# Sequence changes in a nanobody designed against an N-acetyltransferase

The target was an N-acetyltransferase from Mycobacteriales.

Target sequence: MSTGDTGDTRRPEATGRDEDLTVIHDTDRGSFVLEVDGEVAGHADYVQLGDIRDFNHTVIDPSYRGRGLSAPLIATALDATRAEGYGVVPSCSAVEGFMAKNPSYTDLVR

Starting nanobody, numbered sequentially rather than by an antibody scheme: QLQLVESGGGLVQAGGSLRLSCTASGRPDAMGWFRQGPGKEREFVARIITSDGRTHYADSVKGRFTISRDNAKNTLYLQMNSLKSEDTAVYYCAAYARVGPRGVFMIDSWGKGTRVTVSS

The predicted pose of the binder on its target:
């Protein structure tokens, strides 16, 4: 796996101001919310079960589909989950599919 | 993780103004304000991008609140004008890092909060 990712924060993002991606972790609802330039574009939901987050629902809003946005949303959610020391159950197909394409996250599976 | 220290909260009459400050121990990729009112979930208020100064505001505060940053002091400000009772909340400073190859902004540090009470 590439270890130069911190050096790869080369994005000040590609199309400038209109495409800044933000993820907000709403811990009260158990959701990672994706925004594009401040507008909600999707979310990845989980249920907290002790030391495990069961990611059971992922949505990209219809007007934002086709842009590859689920990958940065899920990656951010899994990176945050790892940093907090939790494991993952990939109950929704979006998270399962993401992990299949990105095997460095499979050590999180419980 | 950055250390974030908020100040400037207090009691103010409706229609009044207040300025919050947040000093960071380092230089995050963005900073923002969130708030949690009585019986409510924490909600986004405003964010400013460190590299270019772009700002984003929640609809409920547009035109009344202004976010700004002093890069030399690593200090974030929130100027709150035309305050309403609905603005009563604990206000939290947040620091963002850019993460992953897409450079997603993600909060990695929170302050402890400063209380704002708007009386009628």
């Amino acid at each position: 796996m590439s270890t130069g990712d911190t050096g790869d924060t080369r994005r000040p993002e590609a199309t400038g101001r209109d495409e800044d991606l933000t993820v907000i972790h709403d811990t009260d609802r158990g959701s990672f919310v994706l925004e594009v330039d401040g507008e909600v574009a999707g979310h990845a939901d989980y249920v907290q079960l002790g030391d495990i987050r069961d990611f059971n629902h992922t949505v990209i809003d219809p007007s934002y589909r086709g842009r590859g946005l689920s990958a940065p949303l899920i990656a951010t959610a899994l990176d945050a989950t790892r940093a907090e020391g939790y494991g993952v159950v990939p109950s929704c197909s979006a998270v399962e599919g993401f992990m299949a394409k990105n095997p460095s996250y499979t050590d999180l599976v419980r | 993780q950055l250390q974030l220290v908020e100040s400037g909260g207090g009691l103010v009459q409706a229609g009044g103004s207040l300025r919050l400050s947040c000093t960071a121990s380092g230089r995050p990729d963005a900073m923002g304000w969130f708030r949690q009112g009585p019986g409510k979930e924490r909600e986004f208020v405003a964010r400013i991008i460190t590299s270019d100064g772009r700002t984003h505001y929640a609809d409920s505060v547009k035109g009344r609140f202004t976010i700004s940053r002093d890069n030399a002091k690593n200090t974030l400000y929130l100027q709150m004008n035309s305050l309403k009772s609905e603005d009563t909340a604990v206000y939290y400073c947040a620091a963002y890092a850019r993460v992953g190859p897409r450079g997603v902004f993600m909060i990695d540090s929170w302050g402890k909060g400063t209380r704002v009470t708007v009386s009628s």

All structures and mutation effects described here were inferred from computational predictions, not measured.

## 1. R47H

The nanobody's R47, at the start of its second complementarity-determining region (CDR2), rested on target T22 and formed a salt bridge with target E35. With histidine there, predicted affinity was lower, and the starting design remained the template for further mutations.

The variant could not be placed reliably on the target. Histidine is shorter than arginine and mostly uncharged, so it probably could not replace the salt bridge.

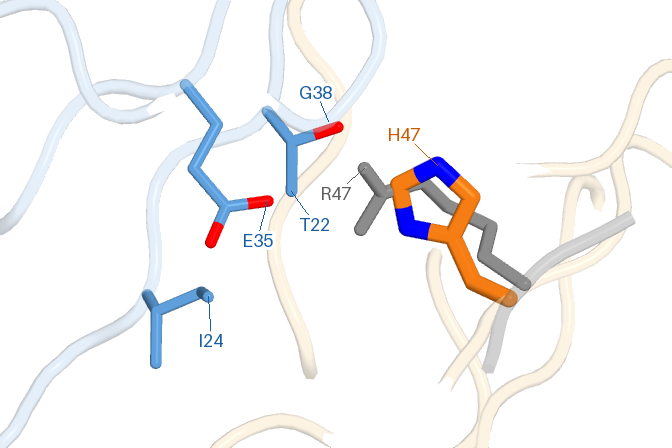
R47H near target T22, I24, E35 and G38, with the old side chain in gray, the new one in orange and target residues in blue. Each close-up shows one of several predicted models, with close polar atoms joined by dashes; the description keeps to bonds found in a majority of the models.

## 2. F105L

In CDR3, F105 laid its ring against target D20 and T22, while its backbone hydrogen-bonded to that of target L21 and V23. Leucine made a better predicted binder, and this variant became the template.

L105 kept the backbone bonds and the T22 contact, and binder H56 gained a hydrogen bond to the backbone of target D37. A smaller side chain may have let the neighboring loops settle more comfortably.

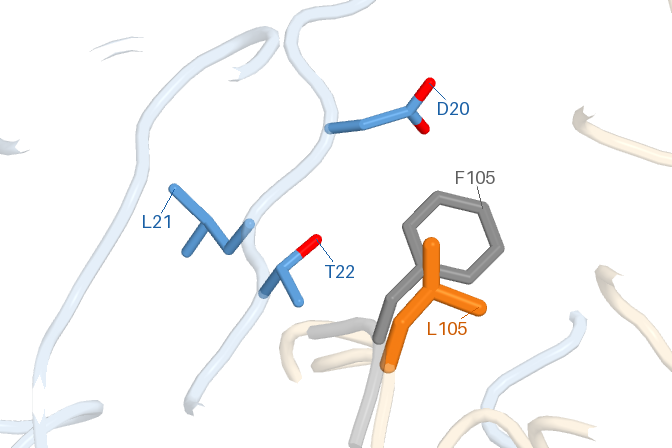
F105L beside target D20, L21 and T22.

## 3. R54Q

R54, in CDR2, formed salt bridges with D20 and D37 in the target's loops. Predicted affinity decreased sharply with glutamine, and the mutation was dropped.

No dependable binding arrangement emerged. Glutamine can donate hydrogen bonds but is neutral, which suggests that this acidic patch called for arginine's positive charge, and perhaps its reach.

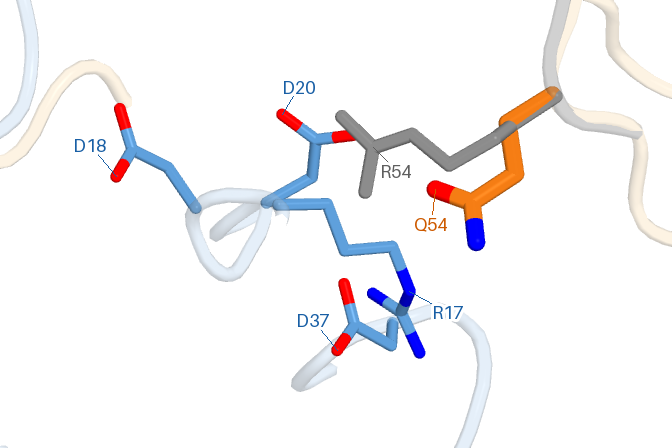
R54Q, with the variant superimposed on the earlier design's pose, near target R17, D18, D20 and D37.

## 4. R47H

This mutation was repeated in the template carrying L105, where R47 still touched target T22 and paired with target E35. The modelled interaction became much weaker, so arginine stayed.

The nanobody's position was again uncertain. A loss in both backgrounds supported the inference that a long, positive side chain suited this site.

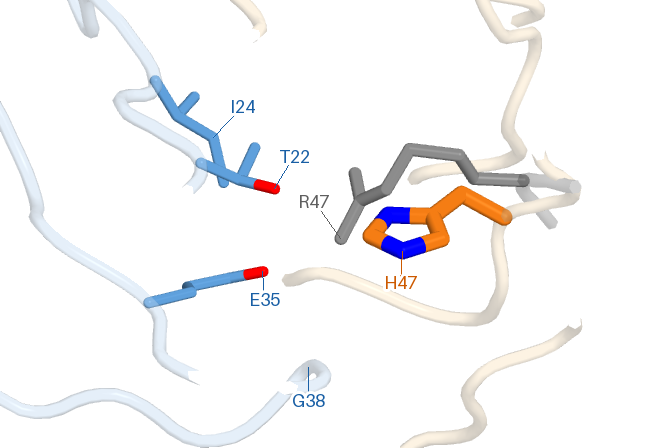
R47H with target T22, I24, E35 and G38.

## 5. R98G

From CDR3, R98 joined R54 in forming a salt bridge with target D20. Glycine was computed to be strongly unfavorable and was not kept.

The predicted complex was too uncertain for its contacts to be read. Glycine removes the charge and also loosens the backbone, and this template may have been sensitive to both changes.

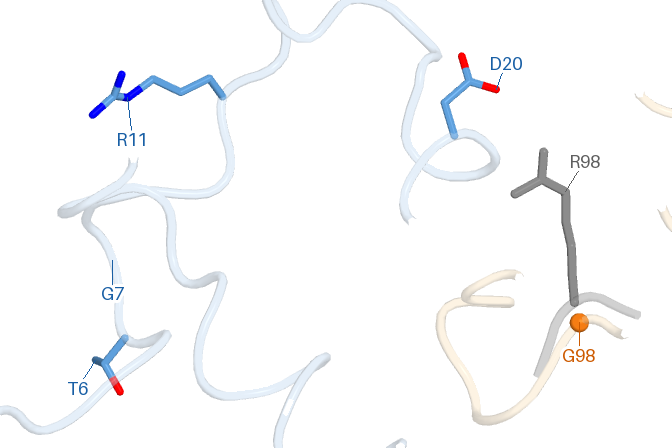
R98G near target T6, G7, R11 and D20.

## 6. G103V

G103, in CDR3, only grazed target L21. Valine produced a far poorer predicted binder, leaving the template unchanged.

There was no trustworthy placement of the variant. Glycine can adopt backbone angles that strain a branched residue such as valine, so the mutation may have distorted the loop just before it paired with the target's strand. The side chain may also have lacked room.

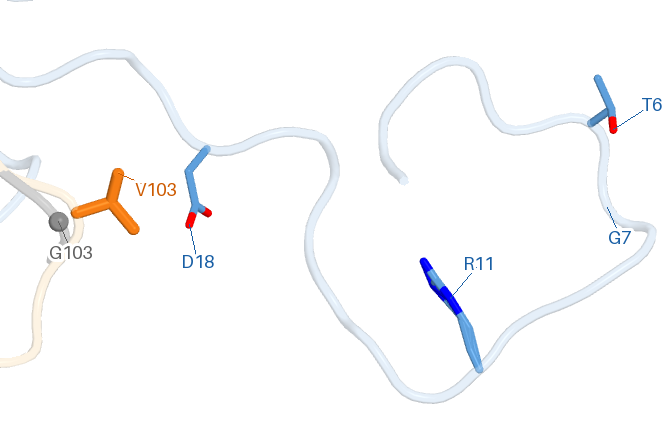
G103V with target T6, G7, R11 and D18.

## 7. R98S

Serine was next tried in place of R98, the CDR3 partner of target D20. Predicted affinity decreased, and arginine was retained.

S98 made no persistent contact with the target, although binder H56 picked up a hydrogen bond to D20. In this template, that bond apparently did not make up for the salt bridge. The loss was milder than with glycine, perhaps because serine leaves the backbone less flexible.

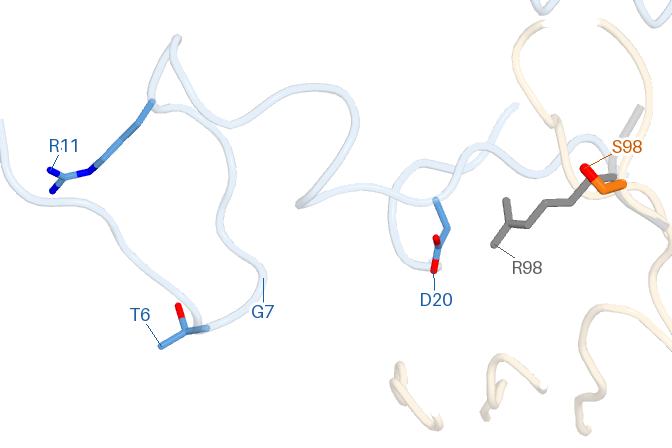
R98S near target T6, G7, R11 and D20.

## 8. P101N

P101 lay in CDR3 without any lasting contact with the target. With asparagine, the modelled interaction got weaker, and the variant was set aside.

N101 did not engage the target either, but the nanobody shifted and its H56 lost the hydrogen bond to the backbone of target D37. Proline restricts the backbone, so it plausibly contributed by holding the loop in shape.

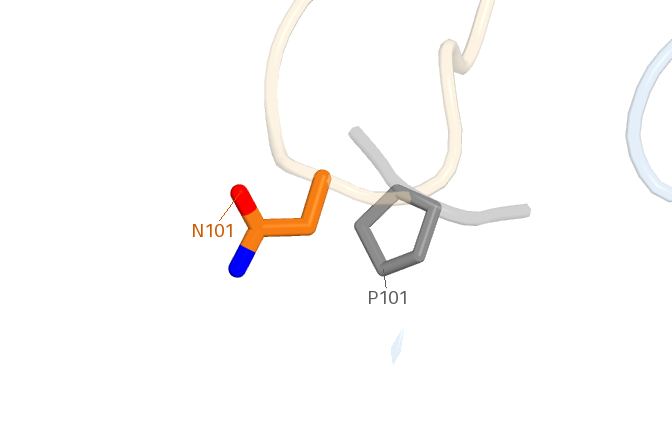
P101N, with no target residue close enough to be drawn.

## 9. D29L

D29, in CDR1, had no consistent partner on the target. Predicted affinity was much lower with leucine, so aspartate stayed.

The variant had no reliable pose, and the contacts did not explain the loss. One possibility is that aspartate supported the nanobody's own loops through polar interactions that leucine cannot make.

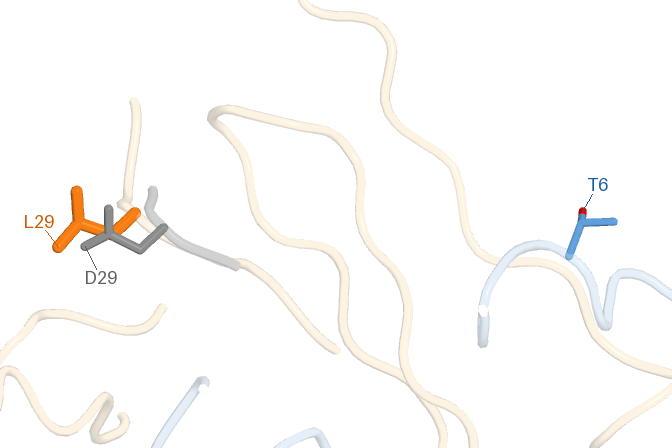
D29L near target T6.

## 10. R102Y

In the template, R102 of CDR3 only brushed target R11, L21, G68 and P72. Tyrosine increased predicted affinity and was carried forward, giving the template R102Y/F105L.

Y102 settled against target P12 and against A71, P72 and A75 on a target helix. Alanines and prolines offer a nonpolar surface, which probably suited a flat aromatic ring better than a flexible, charged arginine.

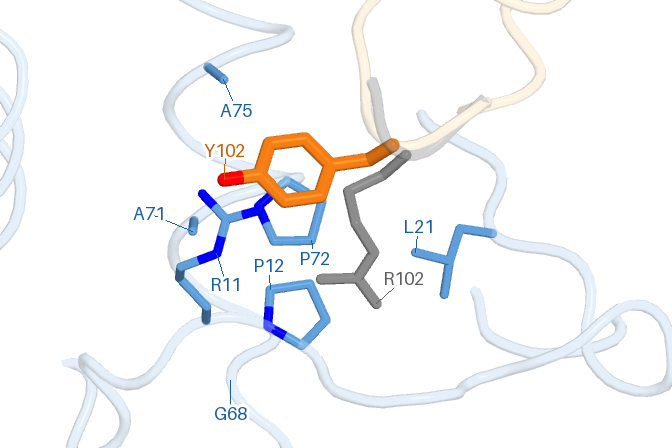
R102Y among target R11, P12, L21, G68, A71, P72 and A75.

## 11. V104I

The binder's V104 sat against target L21, T22 and V23, where a loop runs into a strand. Lengthening it to isoleucine was computed to be unfavorable, and valine was kept.

I104 held those contacts and also reached target T76, so lost contacts could not account for the result. The extra methylene group may have crowded a site that valine already fitted well.

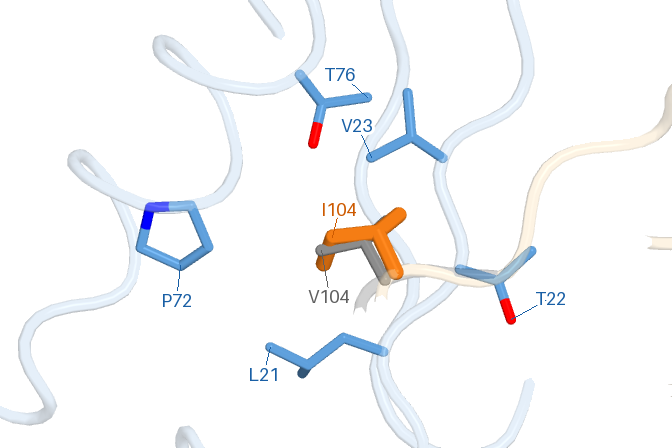
V104I with target L21, T22, V23, P72 and T76.

## 12. R98G

Glycine again replaced R98, which still paired with target D20 in the template containing Y102. This time predicted affinity was essentially unchanged, and the template kept its arginine.

G98 had no stable contact, but binder V99 and V104 gained packing against target T76, and binder M106 against target A80. With Y102 on the same helix, this packing may have offset the missing salt bridge. The cost of losing R98 thus depended on the surrounding sequence.

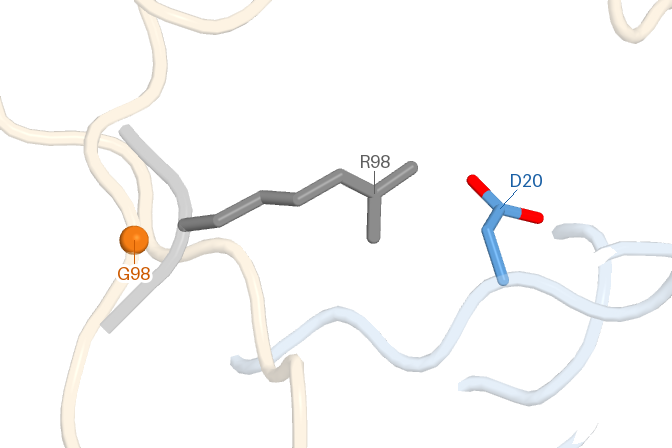
R98G beside target D20.

## 13. L105I

The binder's L105 touched target T22 and made backbone hydrogen bonds with target L21 and V23. Its isomer, isoleucine, gave a comparable predicted binder and was not adopted.

I105 preserved these interactions. Elsewhere, target D20 exchanged its salt bridge with binder R98 for one with R47 and lost contact with binder I49, while binder V104 came away from target T22. The intact backbone pairing may explain why these rearrangements mattered little.

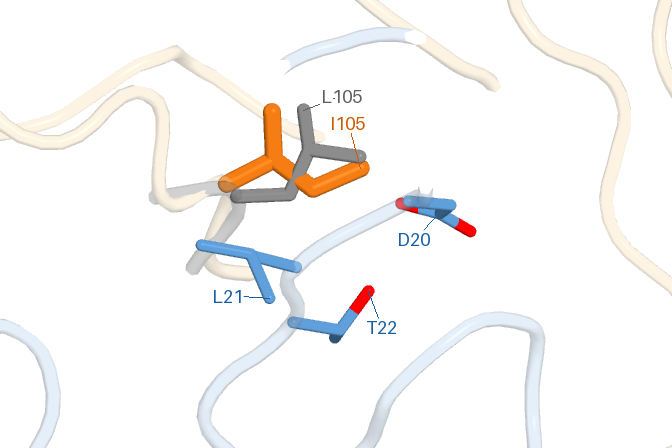
L105I beside target D20, L21 and T22.

## 14. S51A

S51, in CDR2, made no sustained contact with the target. Alanine was computed to be about neutral, and serine remained.

A51 was equally uninvolved, suggesting that the hydroxyl group did little for either the interface or the shape of the loop.

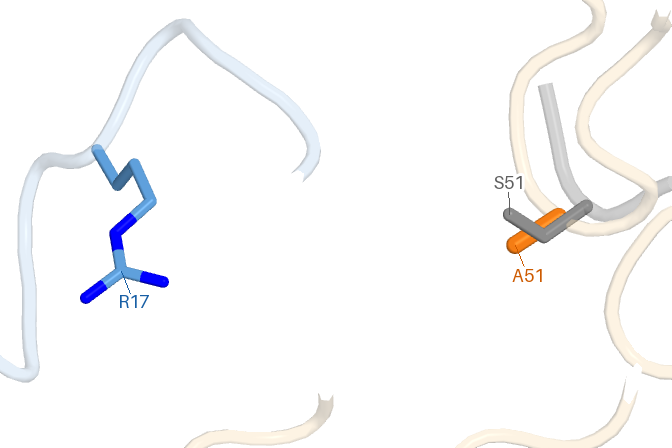
S51A near target R17.

## 15. M106L

M106, in CDR3, leaned on T76 of the target helix. Leucine made the modelled interaction much stronger, and R102Y/F105L/M106L became the template.

L106 touched both V23 and T76, spanning the target's strand and helix. The nanobody also moved: its R47 gained a salt bridge with target D18, its H56 packed against D18 and hydrogen-bonded to target D37, and its I49 left target D20. Branched and less flexible than methionine, leucine may have seated CDR3 more snugly, although the new polar contacts could also have contributed.

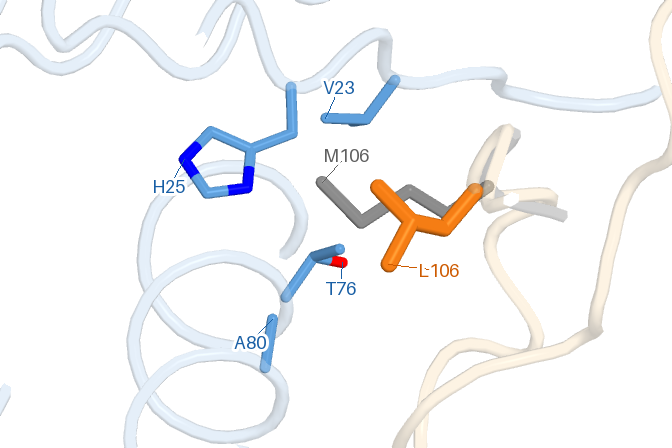
M106L, with the old binder superimposed on the new pose, near target V23, H25, T76 and A80.

## 16. T55F

T55 lay between R54 and H56 in CDR2 but had no regular target contact of its own. Phenylalanine left predicted affinity about the same and was not carried forward.

F55 reached target R11 and E13, while the pose changed and binder H56 lost its hydrogen bond to target D37. The gain and loss may have cancelled, or the ring may have gained little from lying against charged residues.

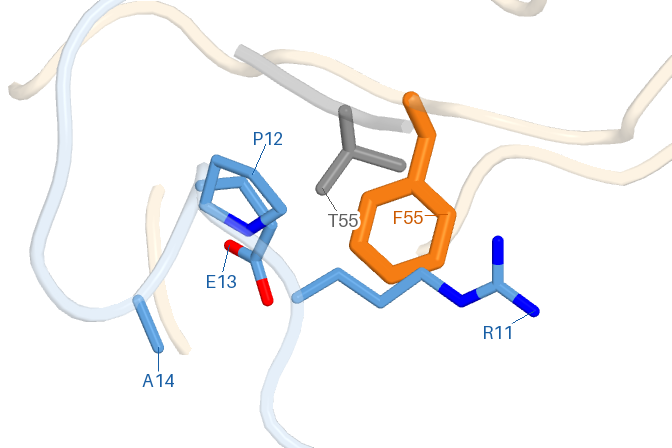
T55F with target R11, P12, E13 and A14.

## The resulting design

The best design was R102Y/F105L/M106L, a far better predicted binder than the starting nanobody, with a confidently modelled interface.

Final sequence: QLQLVESGGGLVQAGGSLRLSCTASGRPDAMGWFRQGPGKEREFVARIITSDGRTHYADSVKGRFTISRDNAKNTLYLQMNSLKSEDTAVYYCAAYARVGPYGVLLIDSWGKGTRVTVSS

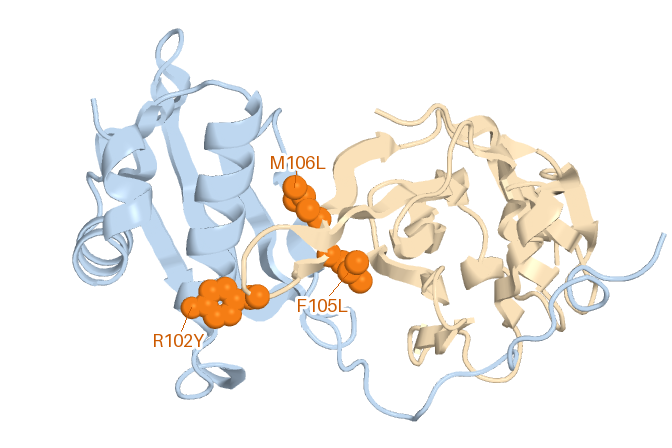
The whole final complex, with the target in pale blue, the binder in pale orange and the side chains that differ from the start as orange spheres.

## What the predictions favored

The predictions favored a CDR3 that paired with the target's strand and covered the adjacent helix. Binder L105 made backbone hydrogen bonds with target L21 and V23, and binder I107 with V23. Around this pairing, the preferred side chains were an aromatic tyrosine at 102 for target A71, P72 and A75, a compact valine at 104, leucine or isoleucine at 105, and leucine at 106 between target V23 and T76.

The target's acidic residues favored positive partners. In the final model, binder R47 paired with target D18, and R54 and R98 with target D20, while binder H56 hydrogen-bonded to target D37. Arginine was preferred at 47 and 54 whenever tested, whereas R98 became replaceable once Y102 was present.

The changes to avoid were removing the charge at 47 or 54, adding bulk at 103 or 104, and replacing P101 with asparagine or D29 with leucine. Those last two residues may have shaped the binding loops, so a lack of target contacts did not make a position safe to mutate.